Side-chain swaps in a nanobody against a DUF5679 domain-containing protein

The target was a bacterial DUF5679 domain-containing protein, with this sequence: MTQQKPRPVPGVFKNVMVPIQLWLLGQGRCVGCGRDLGSGKSTPIKGVGQKIVCECGRVFIKEAKTNQYRRALLSEV

The starting nanobody, numbered sequentially along its chain, was: QVQLVESGGGLVQAGGSLRLSCAASGRTSSILIVGWFRQAQGKEREFVATILWSGSSTYYTNSVKGRFTISRDDATNTVYLQMNSLKPEDTAIYYCAARVSASGVYFGSAKTFDYWGQGTQVTVSS

This is the structural model for those sequences.
Amino acid sequence: MTQQKPRPVPGVFKNVMVPIQLWLLGQGRCVGCGRDLGSGKSTPIKGVGQKIVCECGRVFIKEAKTNQYRRALLSEV
Amino acid sequence: QVQLVESGGGLVQAGGSLRLSCAASGRTSSILIVGWFRQAQGKEREFVATILWSGSSTYYTNSVKGRFTISRDDATNTVYLQMNSLKPEDTAIYYCAARVSASGVYFGSAKTFDYWGQGTQVTVSS
């Protein structure tokens, strides 16, 4: 390879981004666009909590047990 | 579309203090969070602290809690990192970075921050 670019530091950024995303979710913010998740479209999911669809299209779950936001699983989208 | 300029680095003795500044310009209304990262020679770039652009909530890496404070001046679009009780292991190039809203990344992205400054050197002598 004739290209010698500085190697990205992907493992460091990946390991850091999970805590930062969890912090944003704890602030009630979409981890993609930053919008307030309280203003998203909310629909109940039996036995889980609320499905929250941000205006940007990203999907989150507000857990009934903890009242905390998390990213939706693929099966929950 | 966002420019970030760091300043305030320099040489300081252990136990001393420095205040770093990150002046943001351009489409600053799109900023979600601003963070500080650092990279010591021969080491990987590491997260230091972050702040919500439209609020006061902050998050720190464990090694700087109680010593570093991130803050924002809304009037000047500037983010600060007040670094107290500095140690030689804090020696690094410090980078300001911003993550913007509506980045076009939808699912499965590992991307962290969209815009980066050029960095400012902090050297802590023993």
């Amino acid at each position: 390879m004739t290209q010698q670019k500085p190697r990205p530091v992907p493992g460091v950024f990946k390991n850091v981004m999970v805590p930062i995303q969890l912090w944003l979710l704890g602030q009630g913010r979409c981890v993609g666009c930053g919008r307030d998740l309280g203003s998203g479209k909310s629909t109940p999911i039996k036995g889980v909590g609320q499905k929250i669809v941000c205006e940007c299209g990203r999907v989150f779950i507000k857990e009934a047990k903890t009242n905390q936001y998390r990213r939706a699983l693929l099966s929950e989208v | 579309q966002v420019q970030l300029v760091e300043s305030g680095g320099g040489l300081v003795q252990a136990g001393g203090s420095l205040r770093l500044s990150c002046a943001a310009s351009g489409r600053t209304s799109s900023i979600l969070i601003v963070g500080w990262f650092r990279q010591a020679q021969g080491k990987e770039r590491e997260f230091v602290a972050t702040i919500l652009w439209s609020g006061s909530s902050t998050y720190y890496t464990n090694s700087v809690k109680g010593r570093f404070t991130i803050s924002r001046d809304d009037a000047t679009n500037t983010v600060y990192l007040q670094m107290n009780s500095l140690k030689p292991e804090d020696t690094a190039i410090y980078y300001c970075a911003a993550r913007v809203s509506a980045s076009g990344v939808y699912f499965g992205s590992a991307k962290t921050f969209d815009y980066w400054g050029q960095g400012t050197q902090v050297t802590v002598s023993s």

All structures here were computed models, and all binding outcomes were predictions drawn from them, not measurements.

Candidate 1 made two swaps in the starting nanobody, T58F in CDR2 and F107N in CDR3. T58 had hydrogen-bonded through its backbone to target W23, while F107 had no stable contact. Predicted affinity fell sharply, and no reliable binding position emerged. A bulky ring may have crowded the area near target W23, but the two effects could not be separated.

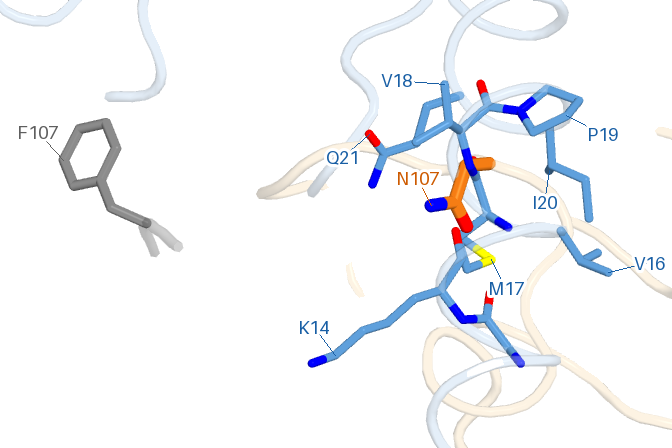
F107N overlaid on the earlier pose, near target F13, M17, I20 and Q21, with the old side chain gray, the new one orange and target residues blue. These views use one predicted model apiece and draw its polar contacts as dashes; the text counts only contacts that most of the models share.

Candidate 2, also from the starting design, carried L32A in CDR1, where the leucine had rested against target G34. The swap was expected to hurt binding badly, and the complex could not be modeled with confidence. Alanine was probably too short to cover this part of the target's loop.

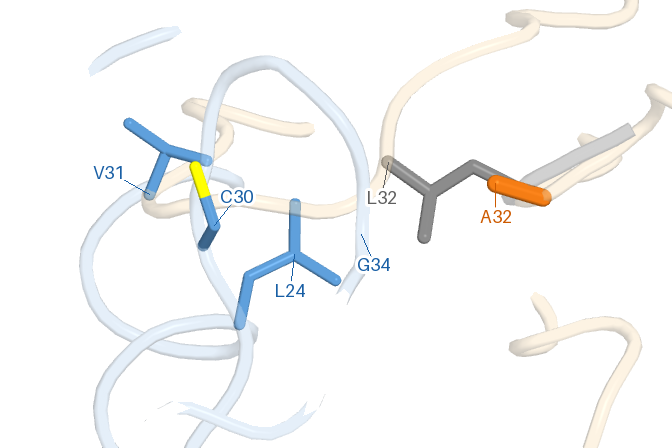
L32A overlaid on the earlier pose, with target L24, C30, V31 and G34.

Candidate 3 combined S57E in CDR2 with R99V, A110I and T112N in CDR3. S57 had packed against and hydrogen-bonded to target Q27, R99 had grazed target V31 and G32, A110 had no regular partner, and T112 had lain against target F13 and M17. Predicted binding was severely impaired, with no dependable pose. The more polar asparagine may have suited its greasy neighbors poorly, though any of the swaps could have contributed.

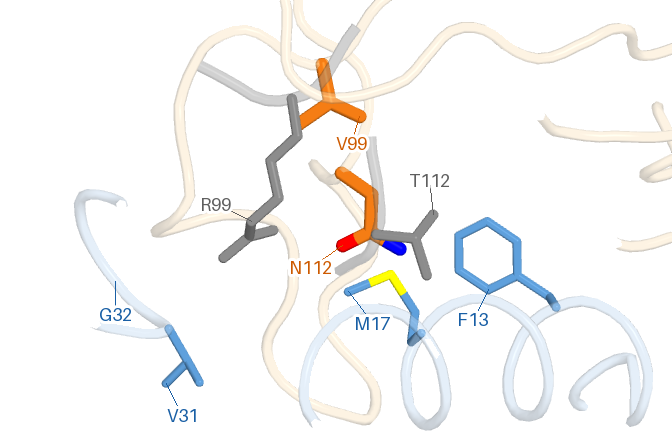
T112N and R99V, with target F13, M17, V31 and G32.

Candidate 4 paired T58G with R99Y, changing the residue whose backbone bonded to target W23 and the arginine that skimmed target V31 and G32. Predicted affinity rose, and this became the best design so far. Y99 packed on target M17 and hydrogen-bonded to target Q21 and the backbone of target V31, whereas G58 only brushed target W23. New backbone hydrogen bonds also joined binder A102 to target G32 and binder K111 to target Q21. Tyrosine, a hydrophobic ring with a polar tip, seemed well suited to bridging the target's helix and loop, although this pair alone could not assign the credit.

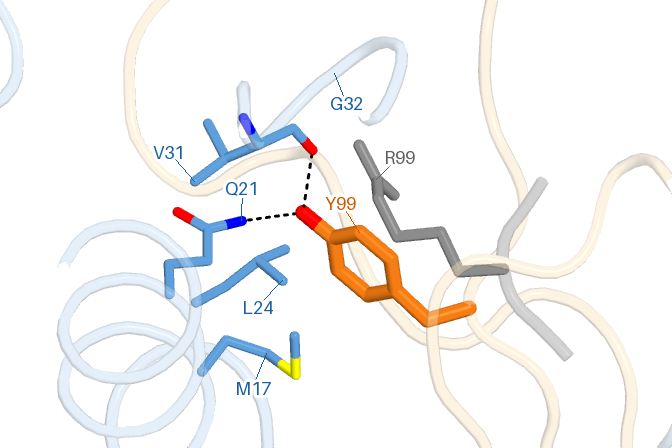
R99Y, with target M17, Q21, L24, V31 and G32.

Candidate 5 added L52P in CDR2 and V100I, T112N and F113S in CDR3 to candidate 4. L52 had packed on target W23 and Q27, V100 had lightly met target G32, T112 had touched target M17, and F113 had covered target M17 and I20. The set was predicted to impair binding greatly and gave no trustworthy pose. Lost hydrophobic cover on the helix, or backbone strain from proline, could have been responsible.

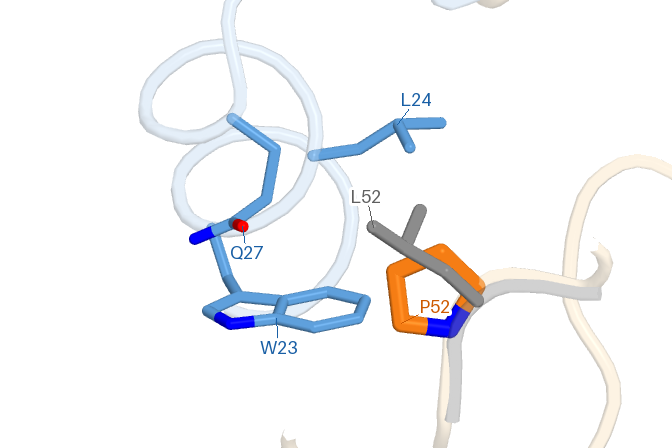
L52P overlaid on the earlier pose, with target W23, L24 and Q27.

Candidate 6 made the reversal Y99R and kept G58, removing the tyrosine that contacted target M17, Q21 and V31. Predicted affinity fell. The arginine found no lasting partner, and the backbone bond from binder K111 to target Q21 disappeared. This isolated a benefit of Y99, whose rigid ring probably fitted the partly hydrophobic site better than a flexible, charged chain.

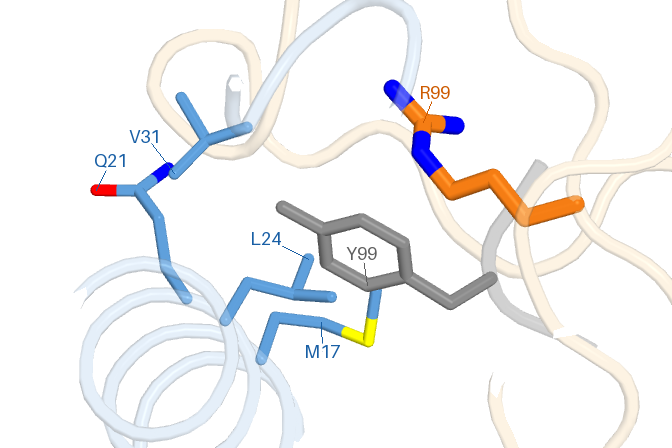
Y99R, with target M17, Q21, L24 and V31.

Candidate 7 tried V105W and F107M in CDR3. V105 had just reached target C56, G57 and R58, and F107 by then lay against target L74. Predicted affinity was essentially unchanged, so candidate 4 stayed. W105 only skimmed target R58, M107 packed on target V77, and binder G104 lost a backbone bond to target R58. This stretch of CDR3 appeared peripheral, with little surface for a larger ring to bury.

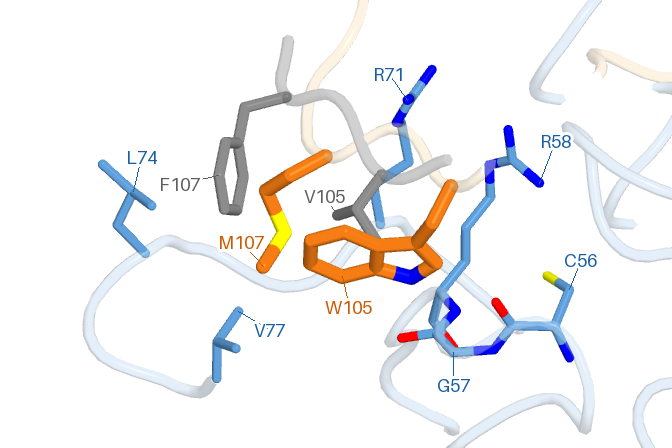
F107M and V105W, with target C56, G57, R58, L74 and V77.

Candidate 8 shortened a CDR1 residue that packed on target W23, through I33V. The change was expected to hurt binding. Valine still touched target W23 and also met target L24, while binder T50 moved from target W23 to I20. The contacts did not clearly explain the loss, though the smaller side chain may have filled the space less snugly.

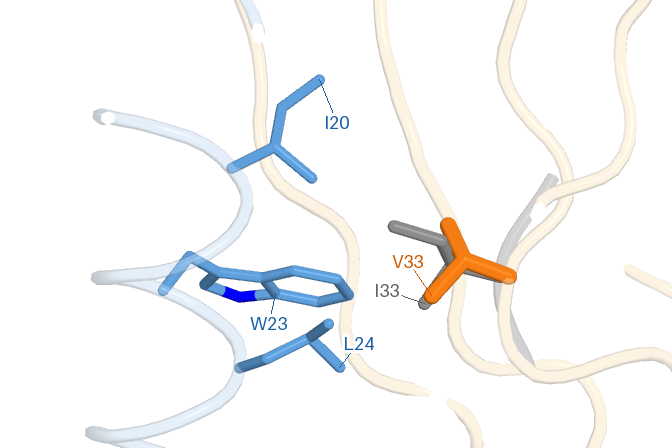
I33V, with target I20, W23 and L24.

Candidate 9 carried F113Y, adding a hydroxyl to the ring that sat on target M17 and I20. Predicted affinity dropped steeply. The nanobody shifted, Y113 lay against target F13 instead, and packing was lost between binder I33 and target W23 and between binder Y99 and target M17. The original hydrophobic site probably had neither room nor a partner for the hydroxyl.

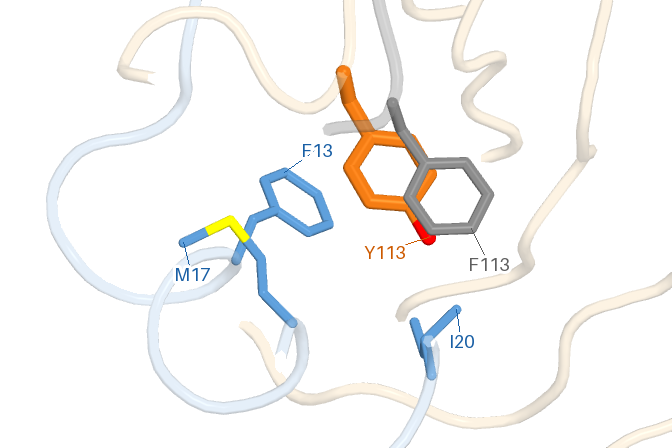
F113Y, with target F13, M17 and I20.

Candidate 10 made D114E at a CDR3 position with no persistent target contact. Predicted binding held level, and the swap was not kept. Glutamate found no partner either, so lengthening the side chain with the same charge apparently mattered little.

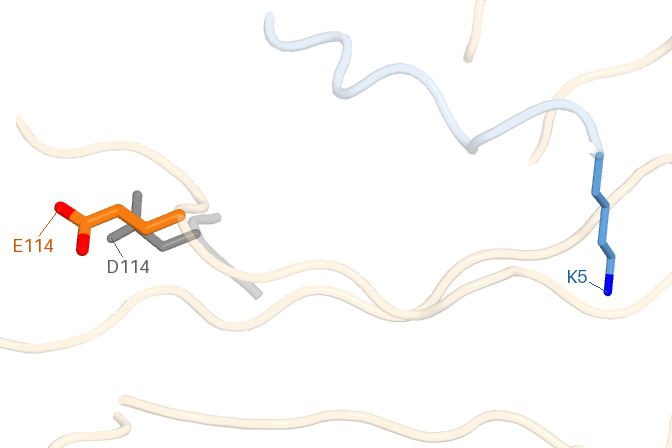
D114E, with target K5.

Candidate 11 joined S101I and F107R in CDR3, where S101 had packed on target C33 and F107 on target L74. The pair was expected neither to help nor to hurt, and it was set aside. I101 kept the contact with target C33, while R107 made no stable one. Binder L32 traded target C33 for L24, which binder Y99 also reached. The ring at binder position 107 again looked dispensable.

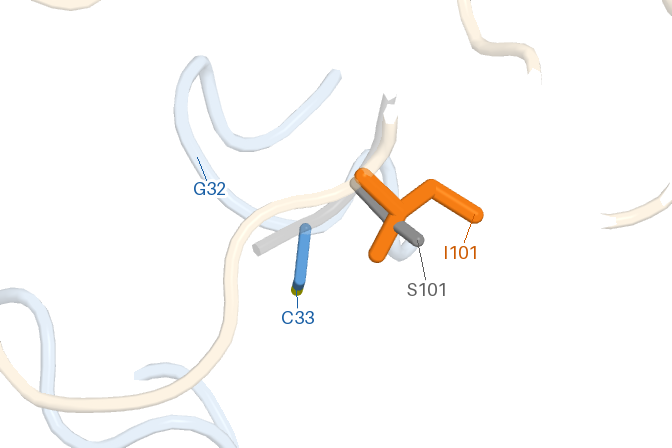
S101I, with target G32 and C33.

Candidate 12 combined S30D in CDR1 with Y99A. S30 had no consistent contact, while Y99 linked target M17, Q21 and V31. A large fall in affinity was predicted, and the nanobody had no well-defined placement. Removing the tyrosine was the likelier cause given candidate 6, though the new negative charge was not tested alone.

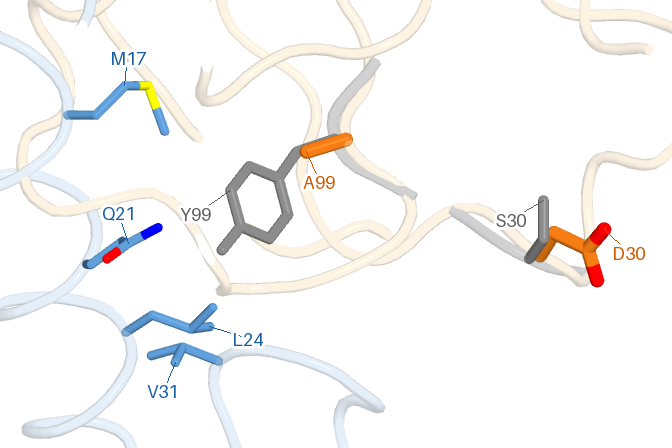
Y99A and S30D overlaid on the earlier pose, with target M17, Q21, L24 and V31.

Candidate 13 introduced K111T in CDR3, at the residue whose backbone hydrogen-bonded to target Q21. This was predicted to impair binding. The pose moved, leaving T111 in glancing contact with target F13, K14 and M17. Binder I33 came off target W23, and binder Y99 lost its bond to target V31. Because the old bond came from the backbone, the effect was probably indirect, with the short, branched threonine favoring a different loop shape.

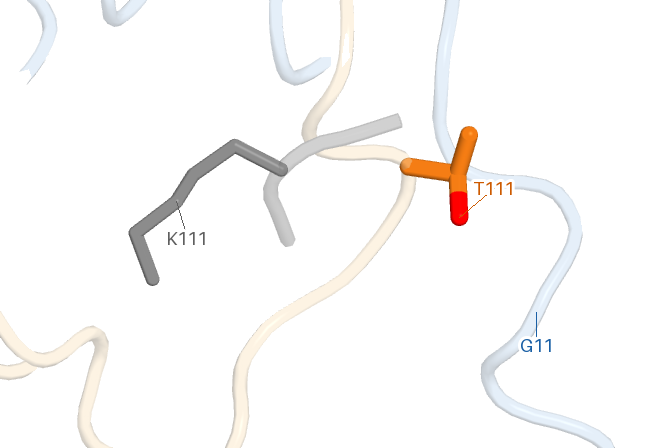
K111T, with the old binder overlaid on the new pose and target G11 drawn.

Candidate 14 used F113V to put a smaller hydrophobic side chain in place of the ring on target M17 and I20. The swap was expected to hurt severely, and no convincing pose was found. Together with candidate 9, this suggested that the site needed the size and shape of phenylalanine as well as its nonpolar character.

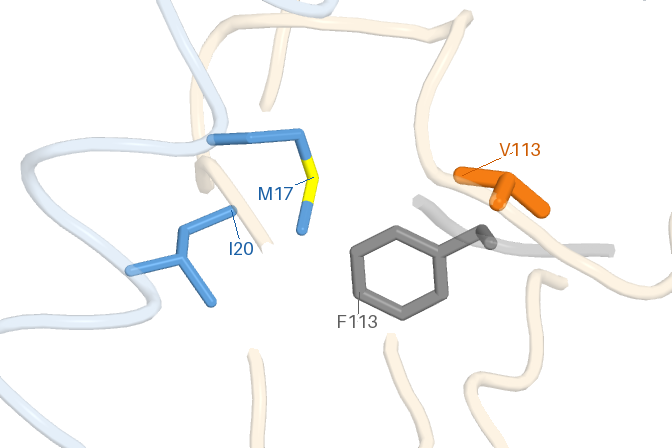
F113V overlaid on the earlier pose, with target M17 and I20.

Candidate 15 brought together L32W, I51Y in CDR2, and A102W and S109D in CDR3. L32 had packed on target C33 and G34, I51 had grazed target W23, A102 had shared a backbone hydrogen bond with target G32, and S109 had touched target K14. Predicted affinity stayed about the same, leaving candidate 4 in place. In a shifted pose, W32 spread over target L24 and V31 through G34, and D109 hydrogen-bonded to target Q21 and formed a salt bridge with target R71. Y51 and W102 had no steady partners, and binder Y99 lost target M17 and Q21. The gains and losses may have canceled.

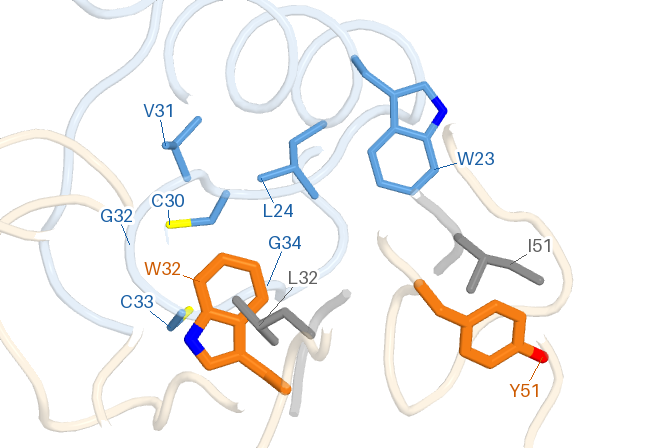
L32W and I51Y, with target W23, L24 and C30 through G34.

Candidate 16 made L32I, moving the branch point of the side chain that lay on target C33 and G34. The swap was predicted to improve binding, and it was carried forward into a new best design so far. I32 kept those contacts and added target L24. Binder Y99 also reached target L24, binder K111 packed on target G32, and binder S54 hydrogen-bonded to target R29. Isoleucine likely fitted better between the helix and loop while keeping the bulk that alanine had lacked.

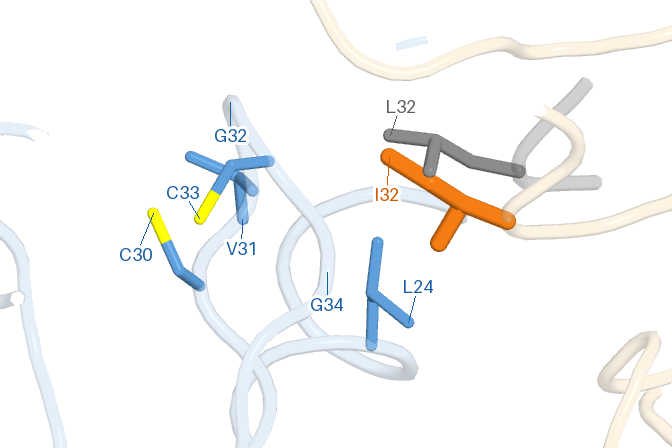
L32I, with target L24 and C30 through G34.

Candidate 17 added S101P and F113I to candidate 16, replacing the residue on target C33 and the ring on target M17 and I20. Predicted affinity fell a long way. The nanobody repositioned, with P101 only brushing target G32 and I113 making no stable contact. Binder I32, I33 and Y99 lost their packing on target L24, W23 and M17, respectively. The result matched the other replacements of F113, though proline may also have distorted CDR3.

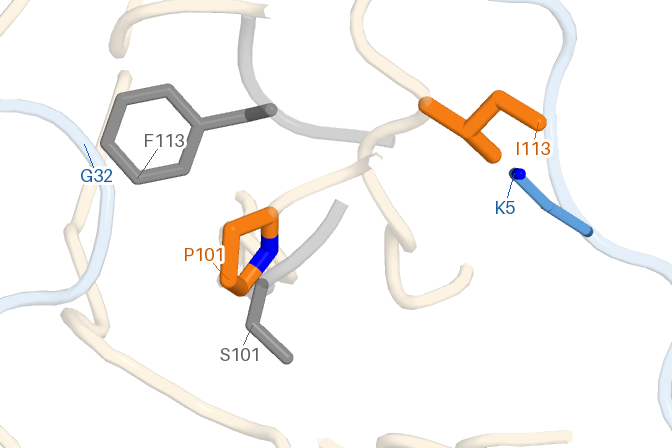
S101P and F113I, with the old binder overlaid on the new pose and target K5 and G32 drawn.

Candidate 18 applied I33L, S103T, F107D and K111E to candidate 16. I33 had packed on target W23, and in CDR3, S103 and F107 had no steady contact in that design. K111 had touched target G32 and bonded through its backbone to target Q21. Predicted affinity rose, and all four swaps were kept. E111 retained those contacts, added target V31, and formed salt bridges with target R58 and R71. L33 packed on target W23 and L24, binder S101 hydrogen-bonded to the backbone of target C33, and T103 and D107 stayed unengaged. Placing a negative charge beside the arginines was the most plausible benefit, but no swap was isolated.

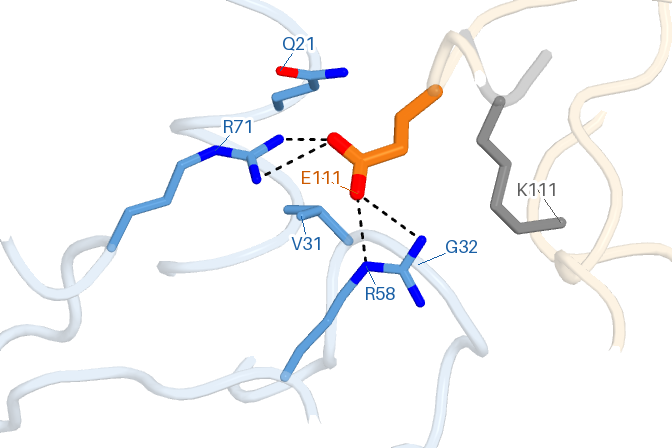
K111E, with target Q21, V31, G32, R58 and R71.

Candidate 18 was the best design overall, with a confidently modeled interface and far better predicted binding than the start. It carried L32I, I33L, T58G, R99Y, S103T, F107D and K111E: QVQLVESGGGLVQAGGSLRLSCAASGRTSSIILVGWFRQAQGKEREFVATILWSGSSGYYTNSVKGRFTISRDDATNTVYLQMNSLKPEDTAIYYCAAYVSATGVYDGSAETFDYWGQGTQVTVSS

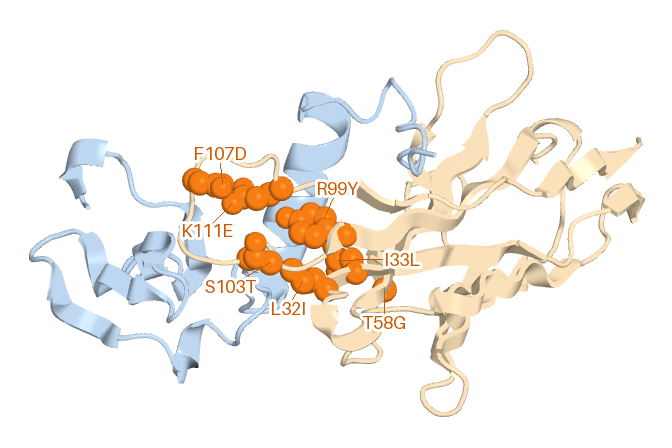
The whole final complex, with the target pale blue, the nanobody pale orange and side chains that differ from the start as orange spheres.

The predictions favored hydrophobic cover along the target's helix at M17, I20, W23 and L24. Phenylalanine at binder position 113 suited target M17 and I20, and tyrosine at binder 99 tied the helix to the neighboring loop through packing and hydrogen bonds. Binder 32 did best with isoleucine, and binder 33 with leucine or isoleucine. Binder F47, T50, L52 and Y59 covered more of the helix, although none was changed alone.

Around that core, the models favored polar partners: binder S54 and S57 for target R29 and Q27, and binder S101 and A102 for backbone bonding to target C33 and G32. Glutamate at binder 111 complemented target R58 and R71, with its benefit inferred from a group of swaps. Binder positions 105, 107 and 114 appeared more tolerant. The predictions argued against shrinking binder 32 or 33, replacing Y99, putting threonine at 111, or exchanging F113 for either a smaller side chain or tyrosine.